A minibinder against a Streptomyces nucleic acid-binding protein

The binder covers a helical surface on a nucleic acid-binding protein from an unclassified Streptomyces. A small nonpolar patch of alanine and valine lies beside a histidine and a glutamate, and the surface continues across a stretch rich in proline, arginine and lysine.

The target sequence, which may be one domain of the protein: MATTYEFPSDLLAGQEELHQVRAELSALLKRLPWSVEPREGFSDDTGWRKVERPASPGWTADEQAEVEKLRRREHELAVFVSTHRFWSEVATPDRPEARSKLKHAHAEPPREHP

The starting binder, 75 residues long: SKKERIRRTLRKIMEIAEPEFVFDFAYIMYNLAGEDDEMAYKVLQMLKEEVEEGPVVKKEEILELLDEVEEILKE

In silico complex, binder last:
């Protein structure tokens, strides 16, 4: 990890937590119905006529709250990581590469992203 | 609305974004629009600088879209 960039510990921790939050959110969304609101199946005239879809019971209030909490936390971490002052220490042309290396510093390879 | 216009333009960026950081910044701004436009403007400036100088696919198209977002944010 330390071959090209020495990331501050708080930045590394923030990125790690962002990965964890995103993984948790992804897992939760996979368990939930495709729509937040209850919806009839394909014969519904809601604008989904091109694609066949099963009925959706929607999400419970607890499910909606948990997703909202995770999205809020994801957003806060994403802002923190992206706007960290460390980036001012990296020459602008090199920042895209440095950001990519940060994202992969603790991540399990590709299964979660591509 | 201003928020909706910003979000529509940012969605276009997200559809063509490479490398991944371009998508990440557009997504951050998408969520900031209408909530904290000052931070959205700050993030936009960071993204423009990094797109201009970095190895970004469709650089000119992305910069044009970012200029559109910037103009809307200034309204």
């Amino acid at each position: 990890m330390a071959t090209t960039y020495e990331f501050p510990s708080d930045l590394l921790a923030g990125q790690e937590e962002l990965h964890q939050v995103r993984a948790e959110l992804s897992a939760l969304l996979k368990r939930l119905p495709w729509s937040v609101e209850p919806r009839e199946g394909f014969s519904d005239d809601t604008g989904w006529r091109k694609v066949e879809r099963p009925a959706s019971p929607g999400w419970t209030a607890d499910e909606q709250a948990e997703v909202e909490k995770l999205r809020r936390r994801e957003h806060e971490l994403a802002v923190f990581v992206s706007t960290h002052r460390f980036w001012s220490e990296v020459a602008t042309p090199d920042r895209p590469e440095a950001r990519s290396k940060l994202k992969h510093a603790h991540a399990e390879p590709p299964r979660e992203h591509p | 609305s201003k928020k909706e216009r910003i979000r529509r333009t940012l969605r276009k960026i997200m559809e063509i974004a490479e490398p991944e950081f371009v998508f990440d910044f557009a997504y951050i701004m998408y969520n900031l629009a209408g909530e904290d436009d000052e931070m959205a403007y700050k993030v936009l400036q960071m993204l423009k600088e990094e797109v201009e100088e970095g190895p970004v696919v469709k650089k000119e198209e992305i910069l044009e879209l970012l200029d559109e977002v910037e103009e809307i944010l200034k309204e």

All structures and outcomes here come from comparing computer predictions, and none is measured.

At the start, the binder's second helix lays Phe21, Phe25, Ile28 and Leu32 against the target, while its Glu20 and Asp24 pair with target Lys103. From the third helix, Glu50 pairs with target Arg95 and Arg99. Each step alters the baseline, the best design so far, and only improvements are carried forward.

Step 1 changes Leu32 to Asp and Glu53 to Ala, and the modelled variant is seemingly a much stronger binder. Where leucine rested against target His75, aspartate forms a hydrogen bond, plausibly suiting that polar ring better. Ala53 keeps the contacts with target Thr92 and Pro93 without carrying a charge. Binder Asp24 gains a salt bridge to target Arg22 and binder Tyr27 a hydrogen bond to target Glu74, while binder Glu20 and Phe25 lose their respective bridge to target Lys103 and contact with Ser82. Both substitutions enter the baseline.

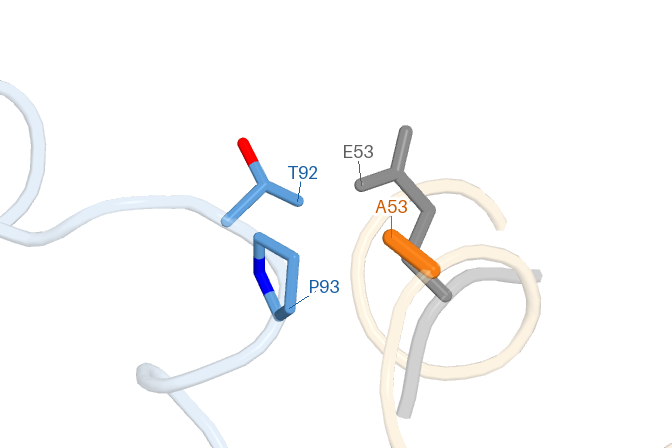
Glu53 to Ala beside target Thr92 and Pro93, with the old side chain gray, the new one orange and target residues blue. Throughout, dashed lines are the polar contacts of just the one model drawn; the description keeps to bonds found in a majority of the models.

Step 2, Glu49 to Tyr with Val56 to Arg, makes predicted binding far worse. The original residues only graze target Thr92 and Pro96, respectively, and the variant cannot be placed reliably on the target. Such light contacts do not explain so large a loss.

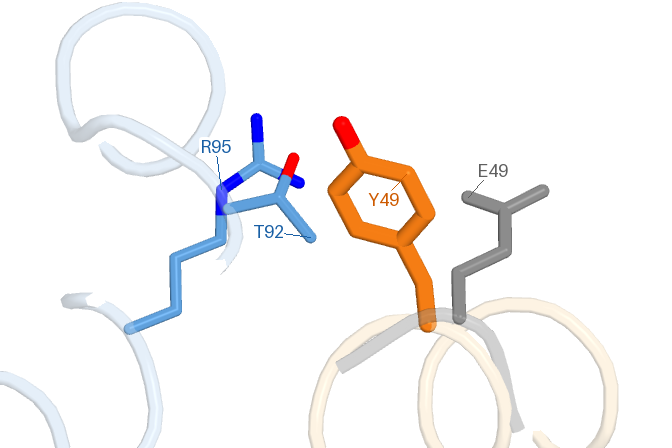
Glu49 to Tyr, overlaid on the baseline pose near target Thr92 and Arg95.

Following Glu20 to Tyr and Phe23 to Thr in step 3, the target is expected to be bound far more weakly. In the baseline, Glu20 hydrogen-bonds to target His104 and Phe23 lies against target Arg22. No dependable complex emerges, perhaps because tyrosine cannot reproduce the bond or threonine is too small to cover the arginine.

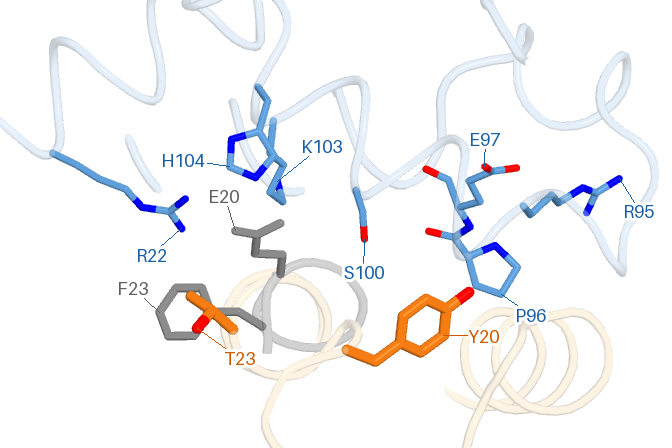
Glu20 to Tyr and Phe23 to Thr, overlaid on the baseline pose near target Arg22 and His104.

In step 4, with Asp24 to Glu and Phe25 to Trp, computed binding trails the baseline badly. Asp24 bridges target Arg22 and Lys103, and Phe25 leans on target Arg99. Both substitutions keep the chemical class but add size, so the variant's uncertain placement may reflect a tight fit.

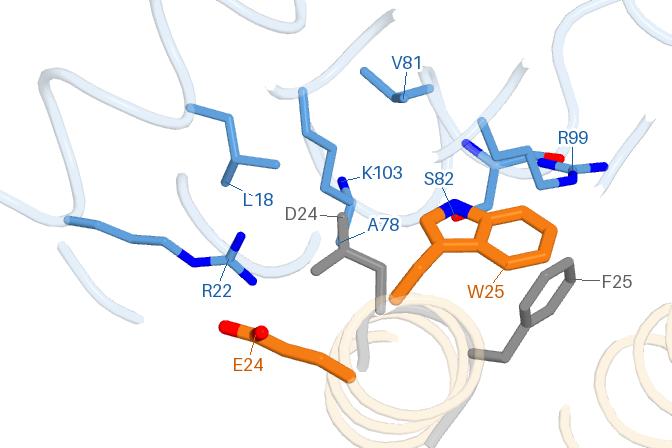
Asp24 to Glu and Phe25 to Trp, overlaid on the baseline pose near target Arg22, Arg99 and Lys103.

Step 5 changes Glu50 to Gln and Pro55 to Trp, giving a much weaker binder in the model. Glu50 forms salt bridges with target Arg95 and Arg99, which neutral glutamine cannot do. Pro55 only brushes target Pro93, but may stiffen its own loop. Either change could explain why no clear binding position is found.

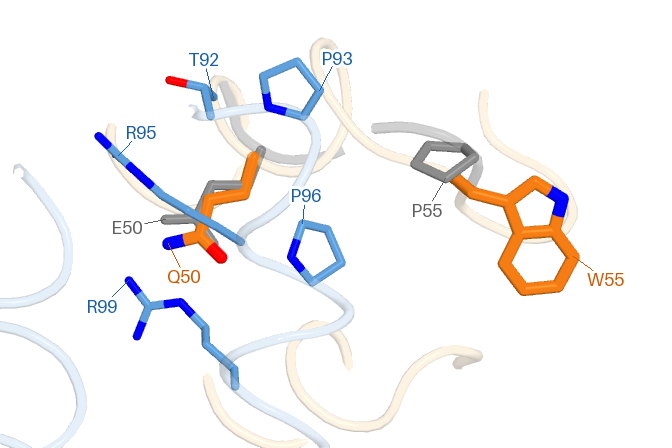
Glu50 to Gln and Pro55 to Trp, overlaid on the baseline pose near target Pro93, Arg95 and Arg99.

Step 6, Phe25 to Gln with Glu50 to Lys, sharply lowers predicted binding. Both original residues touch target Arg99. The new contacts are uncertain, but removing a ring from that arginine and bringing a positive charge near it both seem unfavorable.

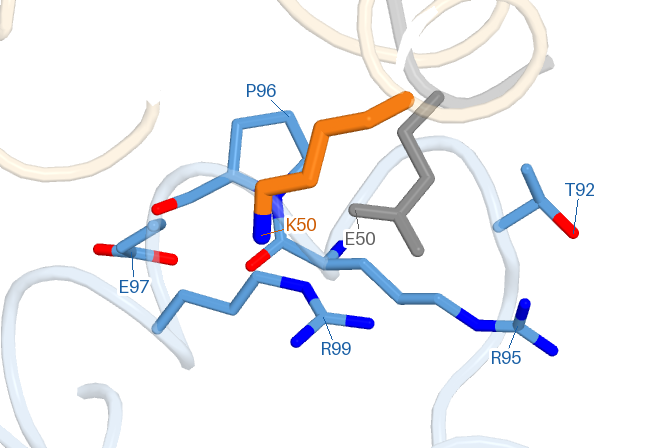
Glu50 to Lys, overlaid on the baseline pose near target Arg95 and Arg99.

After Asp32 to Leu and Glu64 to Lys in step 7, the target is expected to be held far less well. The hydrogen bond to target His75 reverts to simple packing, and binder Asp24 loses its bridge to target Arg22, although binder Glu20 regains target Lys103. Binder position 64 has no steady contact in either form. This suggests that Asp32 matters in step 1, though neither step isolates it.

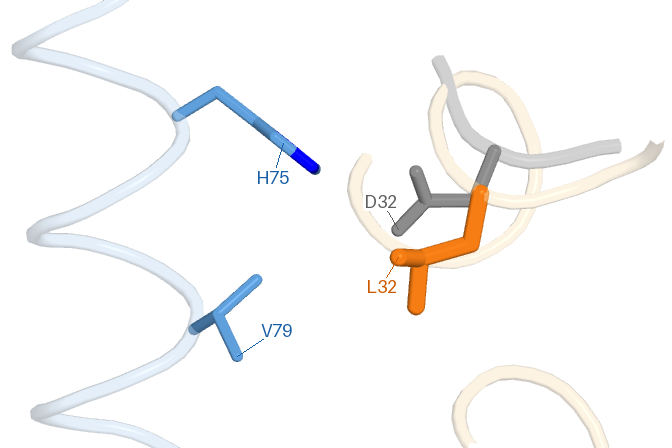
Asp32 to Leu beside target His75 and Val79.

In step 8, with Glu20 to Arg and Glu49 to Gln, modelled binding falls far behind the baseline. Glu20 bonds to target His104, whereas Glu49 scarcely reaches target Thr92. The variant has no trustworthy placement, possibly because losing two acids and adding a base suits this positively charged stretch poorly.

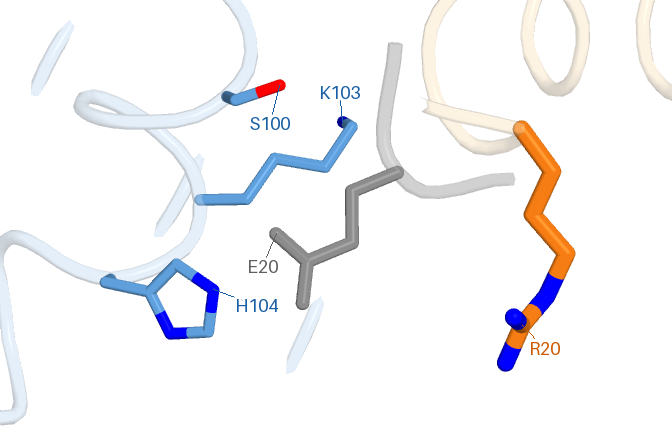
Glu20 to Arg, overlaid on the baseline pose near target Ser100, Lys103 and His104.

Step 9 changes Phe21 to Leu and Ile28 to Thr, and the modelled variant appears much weaker. Phe21 covers target Pro96 and Arg99, and Ile28 covers target Ala78 and Val79. Both substitutions shrink the nonpolar surface available for burial, which may be why no convincing complex forms.

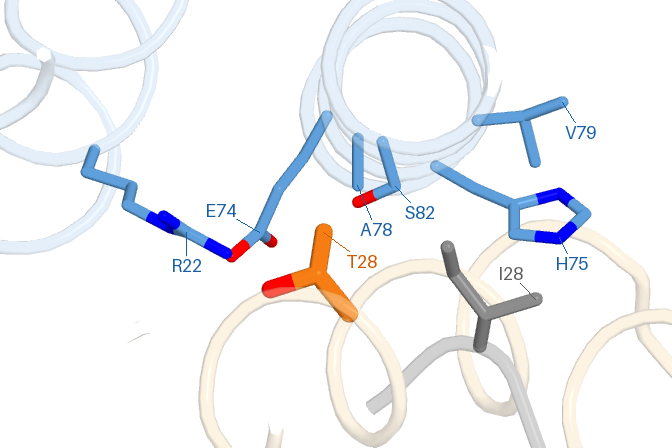
Ile28 to Thr, overlaid on the baseline pose near target Ala78 and Val79.

Step 10, Ile28 to Trp with Ala53 to Trp, makes computed binding far poorer. Ile28 already reaches the target's nonpolar patch, and even alanine at binder position 53 reaches target Thr92 and Pro93. The variant's position is unresolved, and its two bulky rings may hold the helices away from the target.

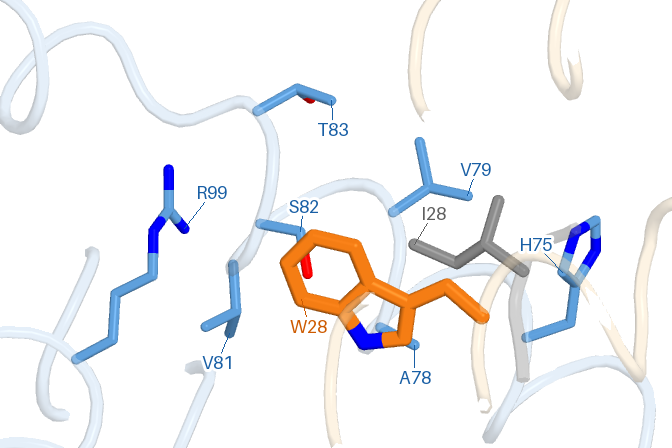
Ile28 to Trp, overlaid on the baseline pose near target Ala78, Val79 and Ser82.

Following Phe21 to Ala and Ile28 to Leu in step 11, the target is predicted to be bound far worse. Alanine is unlikely to span target Pro96 and Arg99 as the ring does, and leucine presents different branching to target Ala78 and Val79. The model offers no reliable arrangement, and the two effects cannot be separated.

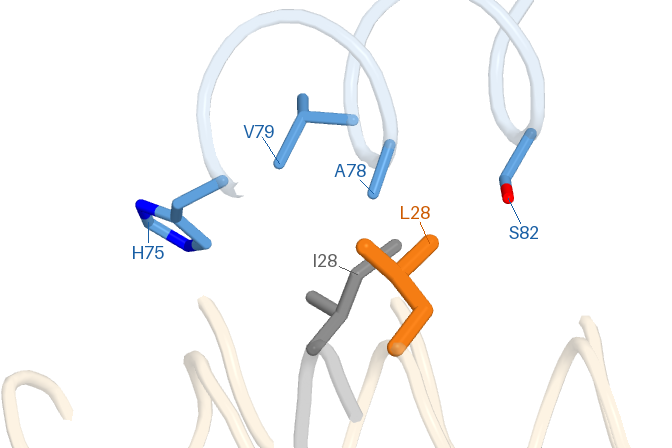
Ile28 to Leu, overlaid on the baseline pose near target Ala78 and Val79.

In step 12, with Tyr27 to Lys and Ile28 to Leu, predicted binding lags far behind the baseline. Tyr27 hydrogen-bonds to target Glu74 and lies against both it and His75. Lysine makes no lasting contact, even though its charge complements the glutamate. Leu28 keeps target Ala78 and Val79 and adds His75, but binder Asp24 loses its bridge to target Arg22.

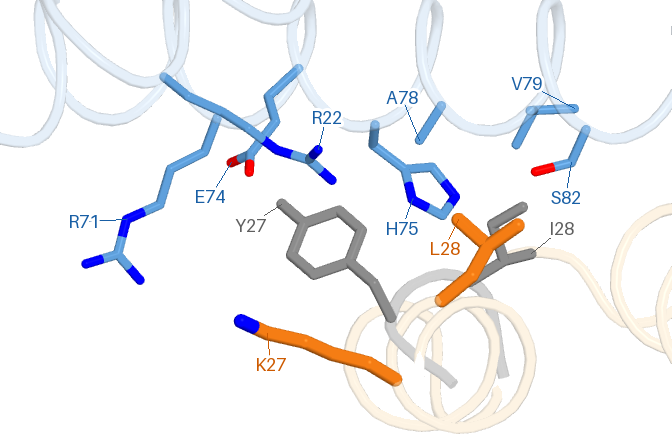
Tyr27 to Lys and Ile28 to Leu beside target Glu74, His75, Ala78 and Val79.

Step 13 changes Phe21 to Trp and Phe25 to Glu, yielding a far weaker predicted binder. Both phenylalanines press against target Arg99. Glutamate could in principle pair with that arginine, yet no credible complex appears. The site may prefer a flat ring at binder position 25, or tryptophan may crowd target Pro96.

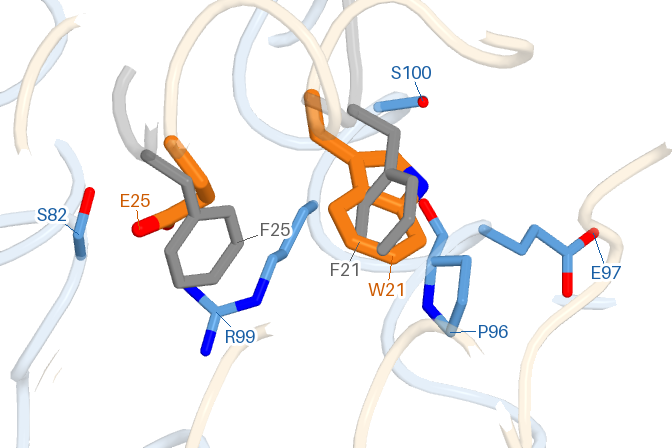
Phe21 to Trp and Phe25 to Glu, overlaid on the baseline pose near target Pro96 and Arg99.

Step 14, Glu49 to Thr with Glu50 to Ala, greatly weakens modelled binding. Glu49 has little contact to lose, but alanine cannot replace the bridges from Glu50 to target Arg95 and Arg99. As in steps 5 and 6, placement becomes uncertain when this acid goes, although a second substitution accompanies it each time.

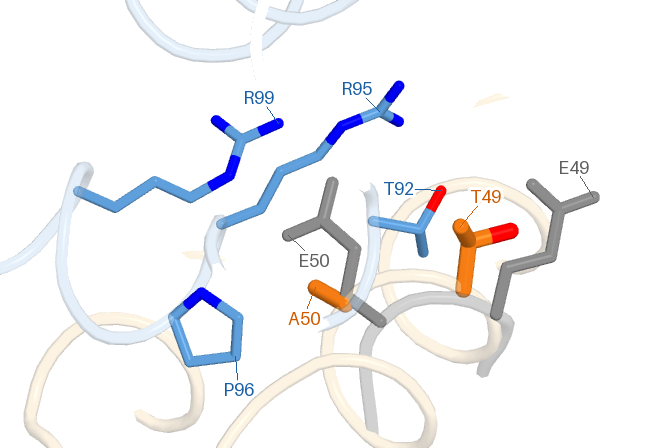
Glu49 to Thr and Glu50 to Ala, overlaid on the baseline pose near target Thr92, Arg95 and Arg99.

After Glu4 to Met and Val57 to Lys in step 15, the target is expected to be bound better. Neither position, one in the binder's first helix and one in a loop, touches the target steadily before or after. Binder Glu20 gains contact with target Ser100, but the contacts do not explain how the substitutions help. Both join the baseline.

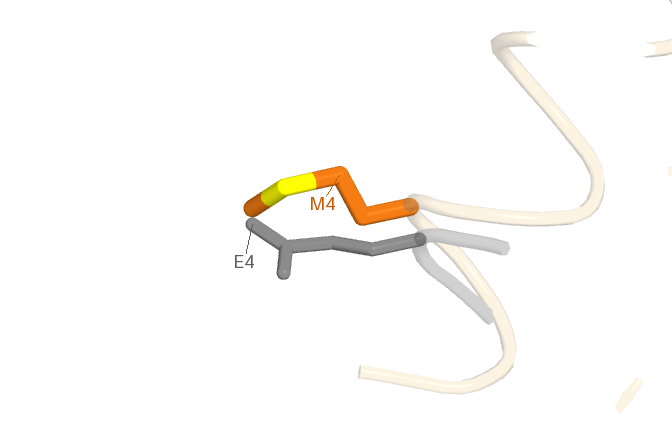
Glu4 to Met, with no target residue near enough to draw.

In step 16, with Glu20 to Gln and Ile28 to Phe, computed binding falls far short of the new baseline. Glu20 touches target Ser100 and bonds to His104, while Ile28 sits on target Ala78 and Val79. The variant finds no secure position. Glutamine can still form hydrogen bonds, so lost charge or the larger ring may be responsible.

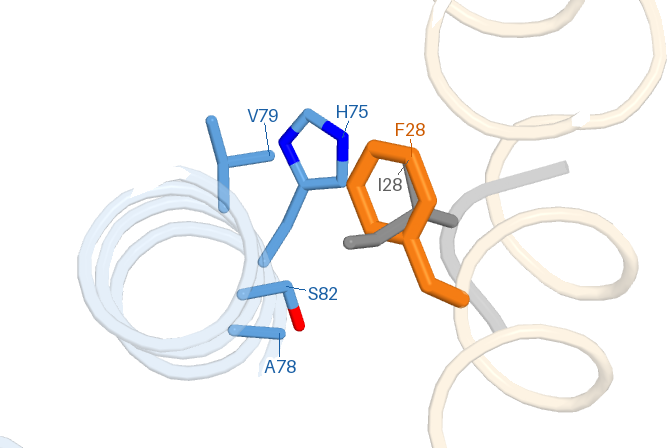
Ile28 to Phe, overlaid on the baseline pose near target Ala78 and Val79.

Step 17 changes Tyr27 to Ser and Ile28 to Leu, and the variant is modelled as a much weaker binder. Serine keeps a hydroxyl but loses the tyrosine's contacts with target Glu74, His75 and Ala78, presumably for lack of reach. Leu28 still covers the nonpolar patch, but binder Phe23 and Asp24 lose their hold on target Arg22. Steps 12 and 17 both point to the tyrosine, though both also carry Leu28.

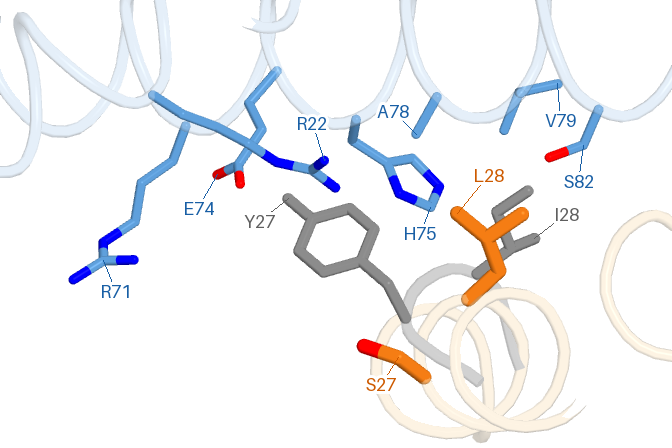
Tyr27 to Ser and Ile28 to Leu beside target Glu74, His75, Ala78 and Val79.

Step 18, Lys42 to Gln with Gly54 to Ala, makes predicted binding worse. Binder position 42 only skims target Thr83 either way. Ala54 gains contact with target Pro96, but binder Val56 loses it, and binder Glu20 leaves target Ser100. Glycine may allow a loop shape that alanine disfavors.

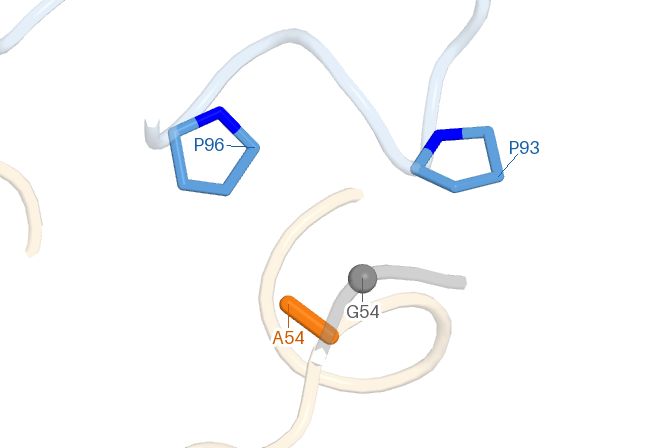
Gly54 to Ala beside target Pro93 and Pro96.

The best design is the baseline from step 15, carrying Glu4 to Met, Leu32 to Asp, Glu53 to Ala and Val57 to Lys. It is predicted to bind far better than the start, with a confidently modelled interface.

Its sequence: SKKMRIRRTLRKIMEIAEPEFVFDFAYIMYNDAGEDDEMAYKVLQMLKEEVEAGPVKKKEEILELLDEVEEILKE

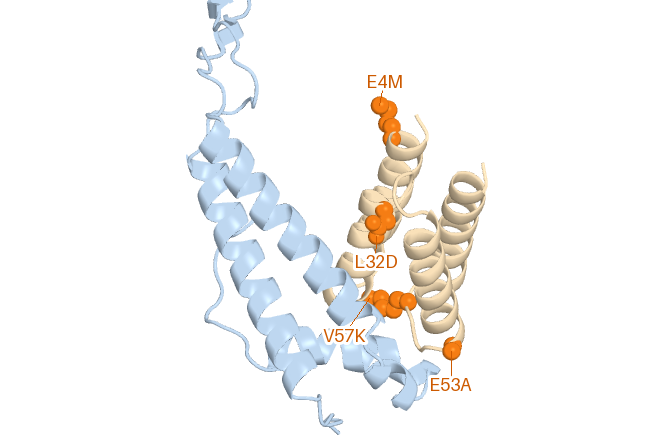
The final complex, with the target pale blue, the binder pale orange and side chains that differ from the start as orange spheres.

The predictions favor a binder whose second helix carries most of the interface, with acids at its polar contacts: Glu20 at target His104, Asp24 between target Arg22 and Lys103, and Asp32 at target His75. From the third helix, Glu50 pairs with target Arg95 and Arg99. They also favor aromatic rings, with binder Phe21 and Phe25 on target Arg99, binder Phe23 on target Arg22, and binder Tyr27 reaching target Glu74. Compact nonpolar side chains suit the close contacts, with binder Ile28 on target Ala78 and Val79 and binder Ala53 on target Thr92 and Pro93.

Because substitutions come in pairs, each single preference is an inference. Taken together, the predictions argue against neutralizing or reversing the interface acids, stripping away the rings, or adding bulk where a smaller side chain already reaches the target.